# A nanobody against an SDR family oxidoreductase

The binder covers a mostly helical surface of an SDR family NAD(P)-dependent oxidoreductase from Eubacteriales, where nonpolar side chains lie among polar and charged ones. Every structure and binding outcome here is computed, and none is measured in the laboratory.

Target: MEKRKYIVITGASSGIGWAMAKAFAERGKHLILIARRLERLEALKSEILKDHPQLNILVKAADLSQLVNVYQVYDELKTNFIEVWINNAGFGNYAGVADQDLKKIETMLHLNVEALTIFSSLYVRDYCNVDGTQLINVSSAGGLYHCPRGGYLLRRKILCEQFHRRVVPGT

Starting nanobody: EVQLVESGGGLVQPGGSLRLSCAASGGTSSINIMGWFRQAPGKEREFVAAIDLSDGSTAYADSVKGRFTISADNSKNTAYLQMNSLKPEDTAVYYCAKHRSYFFEDWGQGTLVTVSS

A model of the two together, with the target as the first chain:
Amino acid sequence: MEKRKYIVITGASSGIGWAMAKAFAERGKHLILIARRLERLEALKSEILKDHPQLNILVKAADLSQLVNVYQVYDELKTNFIEVWINNAGFGNYAGVADQDLKKIETMLHLNVEALTIFSSLYVRDYCNVDGTQLINVSSAGGLYHCPRGGYLLRRKILCEQFHRRVVPGT
Amino acid sequence: EVQLVESGGGLVQPGGSLRLSCAASGGTSSINIMGWFRQAPGKEREFVAAIDLSDGSTAYADSVKGRFTISADNSKNTAYLQMNSLKPEDTAVYYCAKHRSYFFEDWGQGTLVTVSS
């Protein structure tokens, strides 16, 4: 039996993640959609299945600000073949953060980098020698980060430099 | 340098219980997550459970939820895995691991758990 191939999208229930999920569905790709709010994931799944009832769409509601949940989510996916892993979760609205919220900014930056780094490491560990697979890291600010093997990061506005190669946005 | 010492493995009948311990010594880390992985003969190492010592949050593999409980004693830098309702498929070498930065990089030598009548 041939393994079904999935595209994993974190942060799938809004913004760029939502748009990517719909775009991959138009290409006939099976999806695993990860975000914090289950109701938004189920709404997106229902919307896609209206037009593409043949697709398998799995939803995983998880709070990735708790790093142990990254390992649990990844374990739950171990029986699925993941053709493309897209990290798009944990991006905040940088333009709206007040000066007094420096601790909030630092927390948000750590959550974004930490979860993304762990998912990237796990995927590369398991898929770096598997042909036809990609790792894509997406920035809500249009930045691009290069991760080891498997893909390109999209550029984003940089809040933390320590764990990725980053391209500063040209805005 | 981090050293991890596991204990508590052994032979147990199906339905029985064991408690594994993992004492960590040496090293410091800004991320303080300890975890248990297991490897059955001929299979790949798989995640079992993790605990973040900074806030007490826990996660479990689906195969062990409701049967295994991870806990920690921060004053002793020790993680515990309480394994209840053991099944033959739980037979494996259990490895303790500790995060360094963003990866489980420090590993114990493993302790064998055999579930057999």

Numbering runs sequentially along each chain, without an antibody scheme. Replacements are always in the binder, whose three variable loops are CDR1, CDR2 and CDR3.

## The CDR2 edge

Problem 1. Asp52 in CDR2 grazes target Val68. Is the binder predicted to be improved by Asp52Asn?

Solution. It appears not; little changes, and the starting design stays. Asparagine grazes Val68 too, so the negative charge seems to matter little.

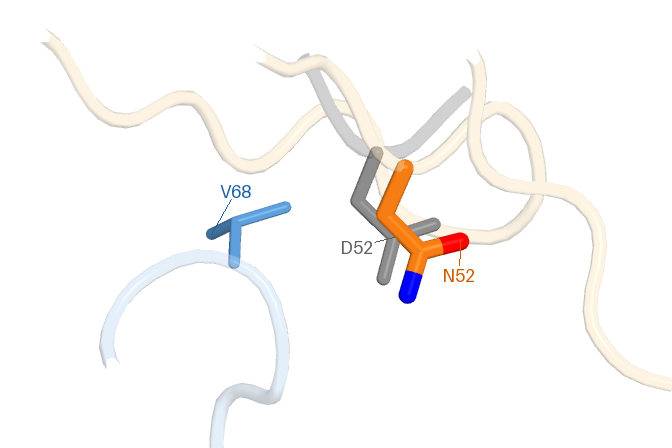
Asp52Asn beside Val68, with the old side chain gray, the new one orange and target residues blue. Here and below, any dashes link polar atoms that lie close in one sampled model; a bond that most other predictions lack is treated as absent in the text.

Problem 2. Asp52Met alters the same lightly touching residue. Is this variant modelled as tighter or looser than the best design so far?

Solution. Looser, with no reliable placement on the target. Given the tolerance of asparagine, this site may prefer a short polar side chain.

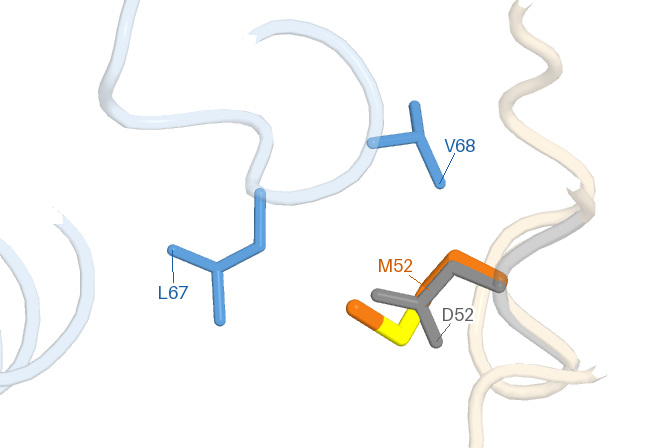
Asp52Met near target Leu67 and Val68, overlaid on the earlier pose.

## CDR3 and the target helices

Problem 3. Phe104 in CDR3 rests against target Tyr71. Would Phe104Trp disrupt predicted binding?

Solution. Yes, and the binder's position becomes uncertain. Tryptophan is still aromatic, but its double ring may be too large here.

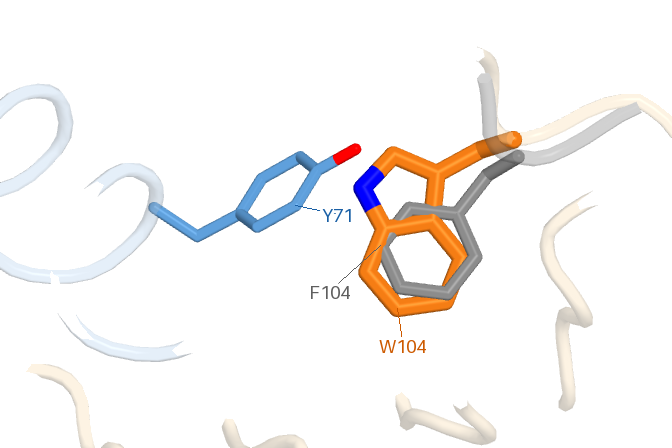
Phe104Trp beside target Tyr71, overlaid on the earlier pose.

Problem 4. His99 in CDR3 hydrogen-bonds to target Tyr71 and packs against it and Ile118, while Phe104 also meets Tyr71. Does His99Ile/Phe104Leu make a weaker binder in the model?

Solution. Yes, a weaker one, with no dependable pose. Two rings leave the neighbourhood of Tyr71 together, so neither replacement can be blamed alone.

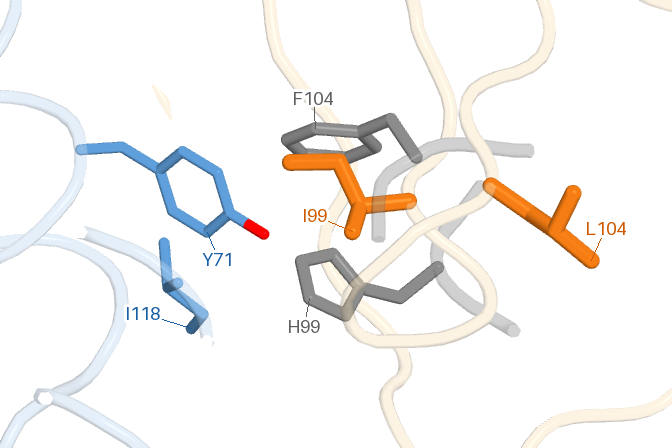
His99Ile/Phe104Leu with target Tyr71 and Ile118.

Problem 5. Tyr102 in CDR3 lies against target Thr117. How does Tyr102Leu affect the computed favourability of binding?

Solution. It goes down, and the arrangement of the complex is unresolved. Leucine is hydrophobic but may lack the reach and flat face of tyrosine.

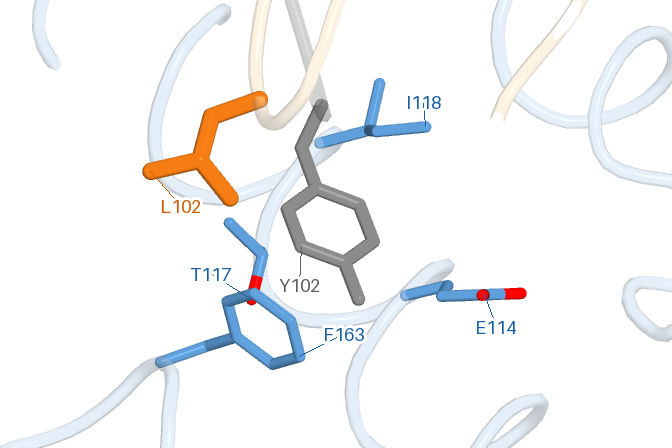
Tyr102Leu near target Glu114, Thr117, Ile118 and Phe163, overlaid on the earlier pose.

Problem 6. Tyr102Asp replaces the same ring on target Thr117. Is it predicted to improve on the best design so far?

Solution. No, it is a step backward, again without a trustworthy pose. Nearby target Glu114 might repel aspartate, but loss of the ring would explain both results at this position.

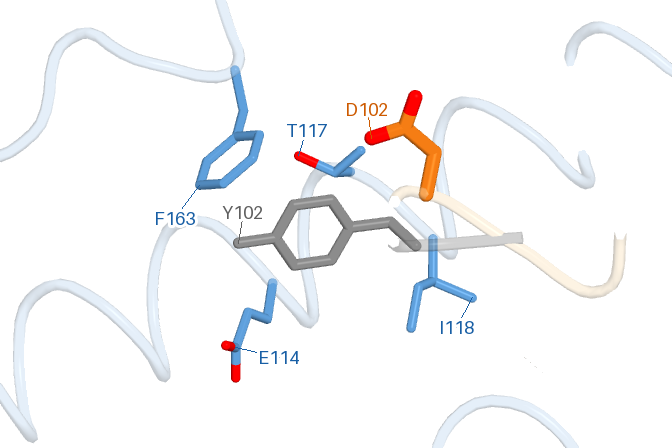
Tyr102Asp near target Glu114, Thr117, Ile118 and Phe163, overlaid on the earlier pose.

## CDR1 and the surrounding contacts

Problem 7. In CDR1, Ile31 packs against target Leu67 and Glu114, and Ile33 against Val68. Is predicted binding improved by Ile31Arg/Ile33Leu?

Solution. It appears so, by a large margin, and this becomes the best design so far. Arg31 keeps the Leu67 contact and forms a salt bridge with Glu114. Leu33 packs against Leu67, and binder Tyr102 gains target Val113. Arginine plausibly suits this spot because its hydrocarbon stem can cover leucine while its charged tip meets glutamate. The credit, however, belongs to the pair.

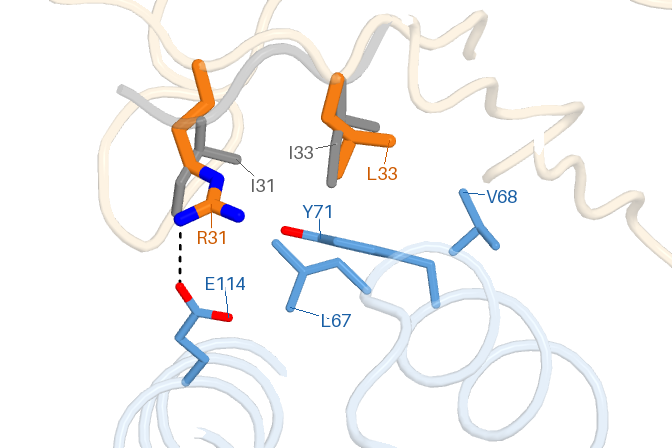
Ile31Arg/Ile33Leu with target Leu67, Val68, Tyr71 and Glu114.

Problem 8. Ala59 in CDR2 nestles against target Val68 and Gln72, and Phe104 against Tyr71. Is Ala59Val/Phe104Ala modelled as tighter or looser than the best design so far?

Solution. Much looser, with no reliable placement. Valine may crowd its site, alanine may leave a gap beside Tyr71, or both.

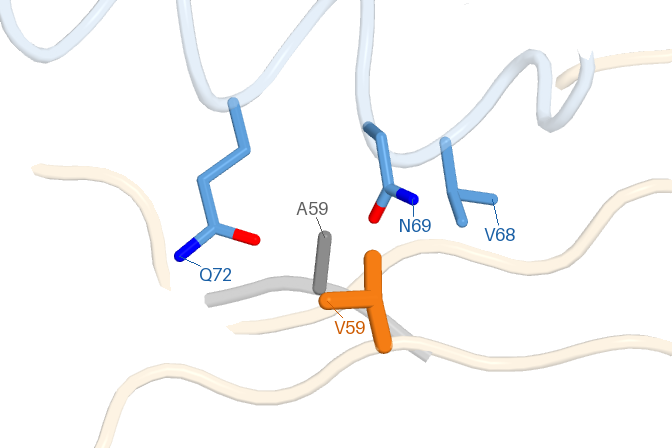
Ala59Val with target Val68, Asn69 and Gln72.

Problem 9. Phe103 in CDR3 covers target Thr117 and Ser121, and Phe104 meets Tyr71. Would Phe103Asn/Phe104Tyr disrupt predicted binding?

Solution. Yes, severely, leaving the pose in doubt. Asparagine gives up a broad packing surface and tyrosine adds a hydroxyl that may be awkward to bury. Their effects cannot be separated.

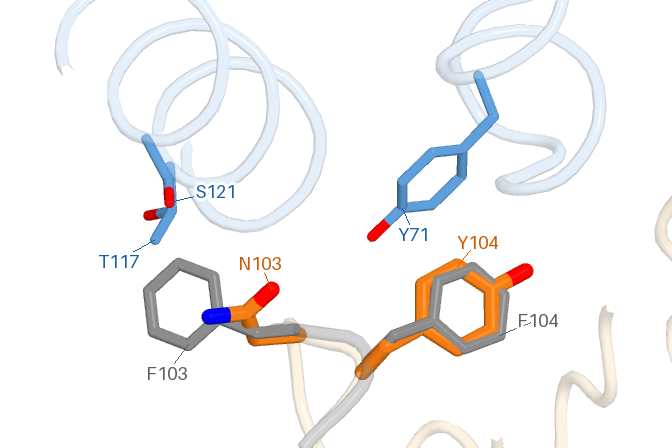
Phe103Asn/Phe104Tyr near target Tyr71, Thr117 and Ser121, overlaid on the earlier pose.

Problem 10. Leu33 rests on target Leu67, and Ala50 in CDR2 brushes Val68. Does Leu33Pro/Ala50Ser make a weaker binder in the model?

Solution. Yes, far weaker, and no convincing pose emerges. Proline could distort CDR1, while serine puts a polar group near a nonpolar side chain. Either might be responsible.

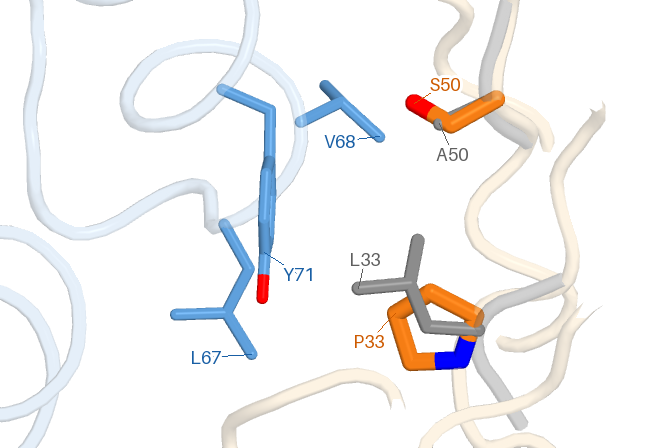
Leu33Pro/Ala50Ser near target Leu67, Val68 and Tyr71, overlaid on the earlier pose.

## Around target Val68 and Tyr71

Problem 11. Thr58 in CDR2 makes only glancing contact with target Val68 and Gln72. How does Thr58Val affect the computed favourability of binding?

Solution. It is essentially unaffected, and threonine stays. Valine still brushes Val68, though binder Leu33 loses its packing on Leu67. Swapping a hydroxyl for a methyl probably matters little at so marginal a contact.

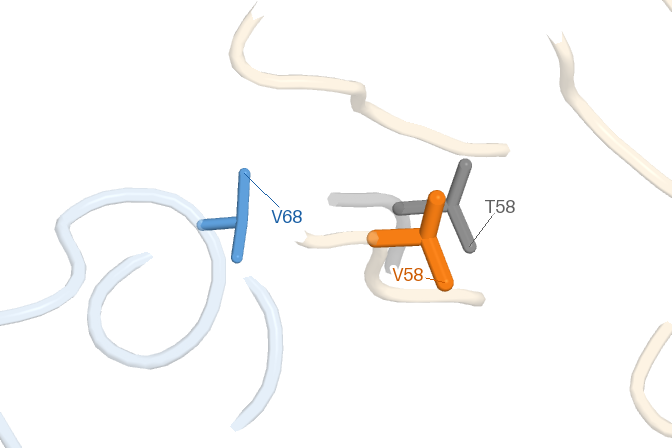
Thr58Val beside target Val68.

Problem 12. Ala59 sits against target Val68 and Gln72. Is Ala59Met predicted to improve on the best design so far?

Solution. No, it is a large step backward, without a credible placement. This single replacement suggests that the target helix leaves little room beyond alanine's methyl group.

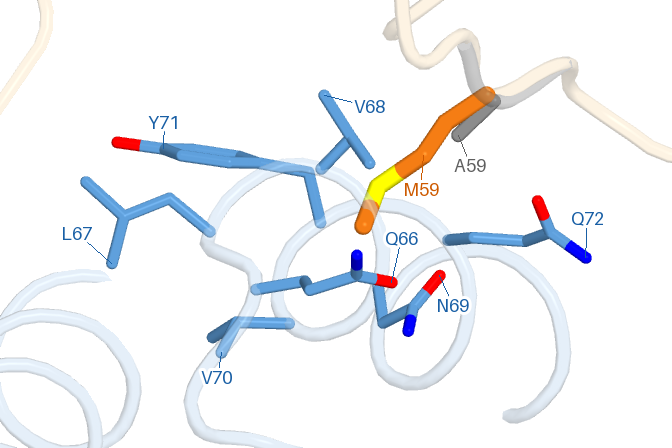
Ala59Met beside target Gln66 through Gln72, overlaid on the earlier pose.

Problem 13. His99 both hydrogen-bonds to target Tyr71 and packs against it. Is predicted binding improved by His99Leu?

Solution. It appears so, and the replacement is carried forward. Leucine keeps the packing without the hydrogen bond, and the binder shifts. Leu33 gains target Val68, framework Arg45 makes a backbone hydrogen bond with target Lys78, and framework Phe47 trades Tyr71 for Gln72. Binder Lys65 loses its salt bridge to target Glu76, and Tyr102 leaves Val113.

Leucine may fit the tyrosine ring better, though the gain could lie in the wider rearrangement. The loss in trial 4 may therefore reflect Phe104Leu or isoleucine's different branching.

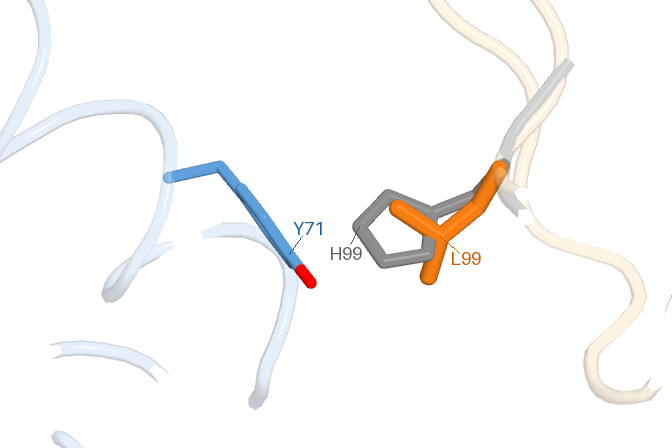
His99Leu beside target Tyr71, with the old binder overlaid on the new pose.

Problem 14. Leu33 now packs against target Leu67 and Val68, and Asp52 grazes Val68. Is Leu33Phe/Asp52Lys modelled as tighter or looser than the best design so far?

Solution. Looser, and the binder adopts a different pose. Phe33 lies against target Trp18, Ala19, Lys22 and Ala23. Lys52 packs against target Glu26 and forms a salt bridge with it, but also approaches the like charge of Lys22. The larger side chains may fit the original site poorly, and the new contacts apparently do not compensate.

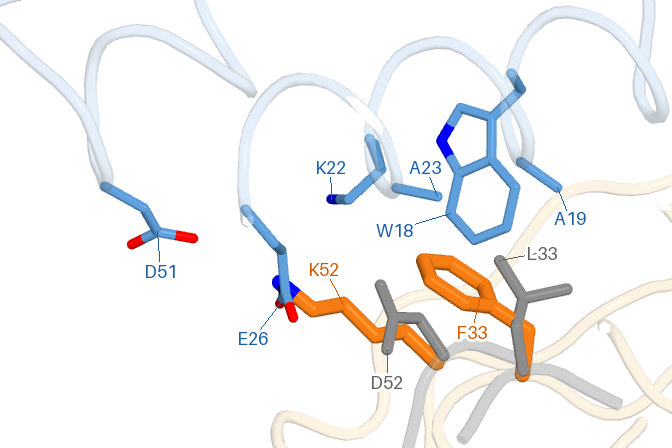
Leu33Phe/Asp52Lys with target Trp18, Ala19, Lys22, Ala23, Glu26 and Asp51, the old binder overlaid on the new pose.

Problem 15. Ala59 contacts target Val68 and Gln72, and Leu99 contacts Tyr71. Would Ala59Trp/Leu99Trp disrupt predicted binding?

Solution. Yes, severely, and the binder cannot be placed with confidence. Crowding at position 59 would agree with the methionine result, but Trp99 may also contribute.

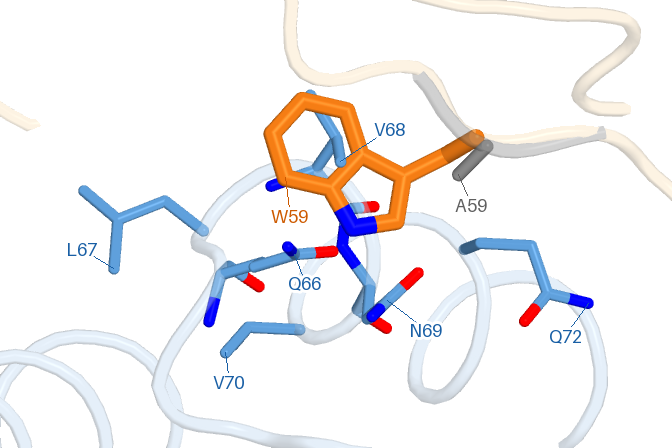
Ala59Trp near target Gln66, Leu67, Val68, Asn69, Val70 and Gln72, overlaid on the earlier pose.

Problem 16. Ile51 in CDR2 only skims target Val68. Does Ile51Ala make a weaker binder in the model?

Solution. Not weaker, just about equivalent, and isoleucine stays. Alanine skims Val68 too, suggesting that the larger side chain adds little to the interface.

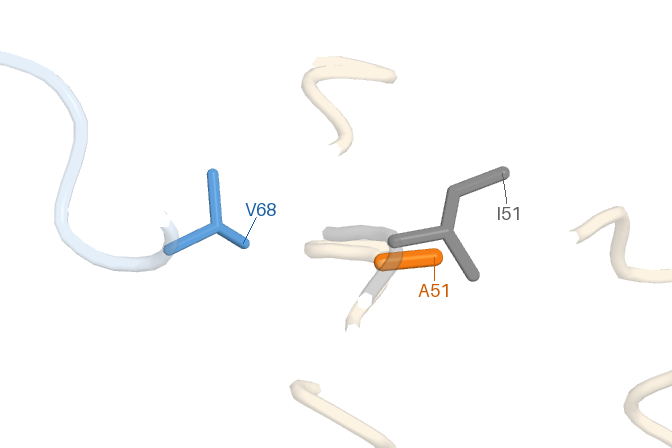
Ile51Ala beside target Val68.

## What the target wants

The best design overall comes from trial 13 and carries Ile31Arg/Ile33Leu/His99Leu. It is predicted to bind far better than the start, with moderate confidence in the interface.

Final nanobody: EVQLVESGGGLVQPGGSLRLSCAASGGTSSRNLMGWFRQAPGKEREFVAAIDLSDGSTAYADSVKGRFTISADNSKNTAYLQMNSLKPEDTAVYYCAKLRSYFFEDWGQGTLVTVSS

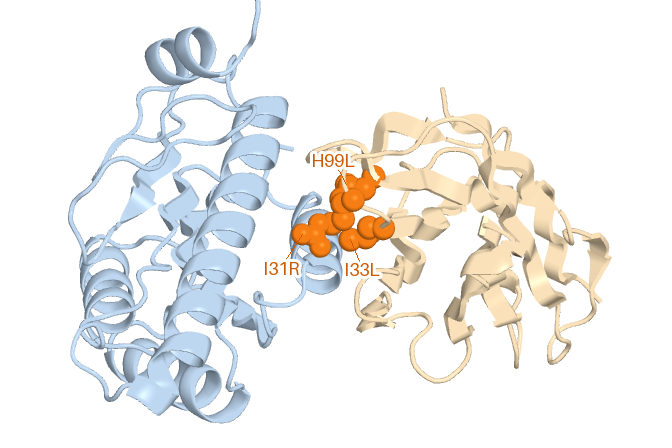
The final complex, with the target pale blue, the binder pale orange and side chains that differ from the start as orange spheres.

The predictions favor nonpolar cover for target Leu67, Val68 and Tyr71, with a positive charge beside Glu114. Binder Arg31 and Leu33, supported as a pair, serve Leu67, Val68 and Glu114, while Leu99 and Phe104 pack against Tyr71. Framework Phe47 adds contacts with target Gln72 and Asp75.

They also favor keeping the CDR3 rings. Tyr102 covers target Thr117 and Ile118 and makes a backbone hydrogen bond with Tyr71. Phe103 spans target Ser121, Leu122 and Arg125, although it is never replaced alone. Every variant that alters Phe104 fares worse, but only tryptophan is tried in isolation.

In CDR2, the predictions favor alanine at position 59 and a short polar residue at 52, while 51 and 58 tolerate the replacements tried. They argue against added bulk at 52, 59 or 104, and against giving up the ring at 102.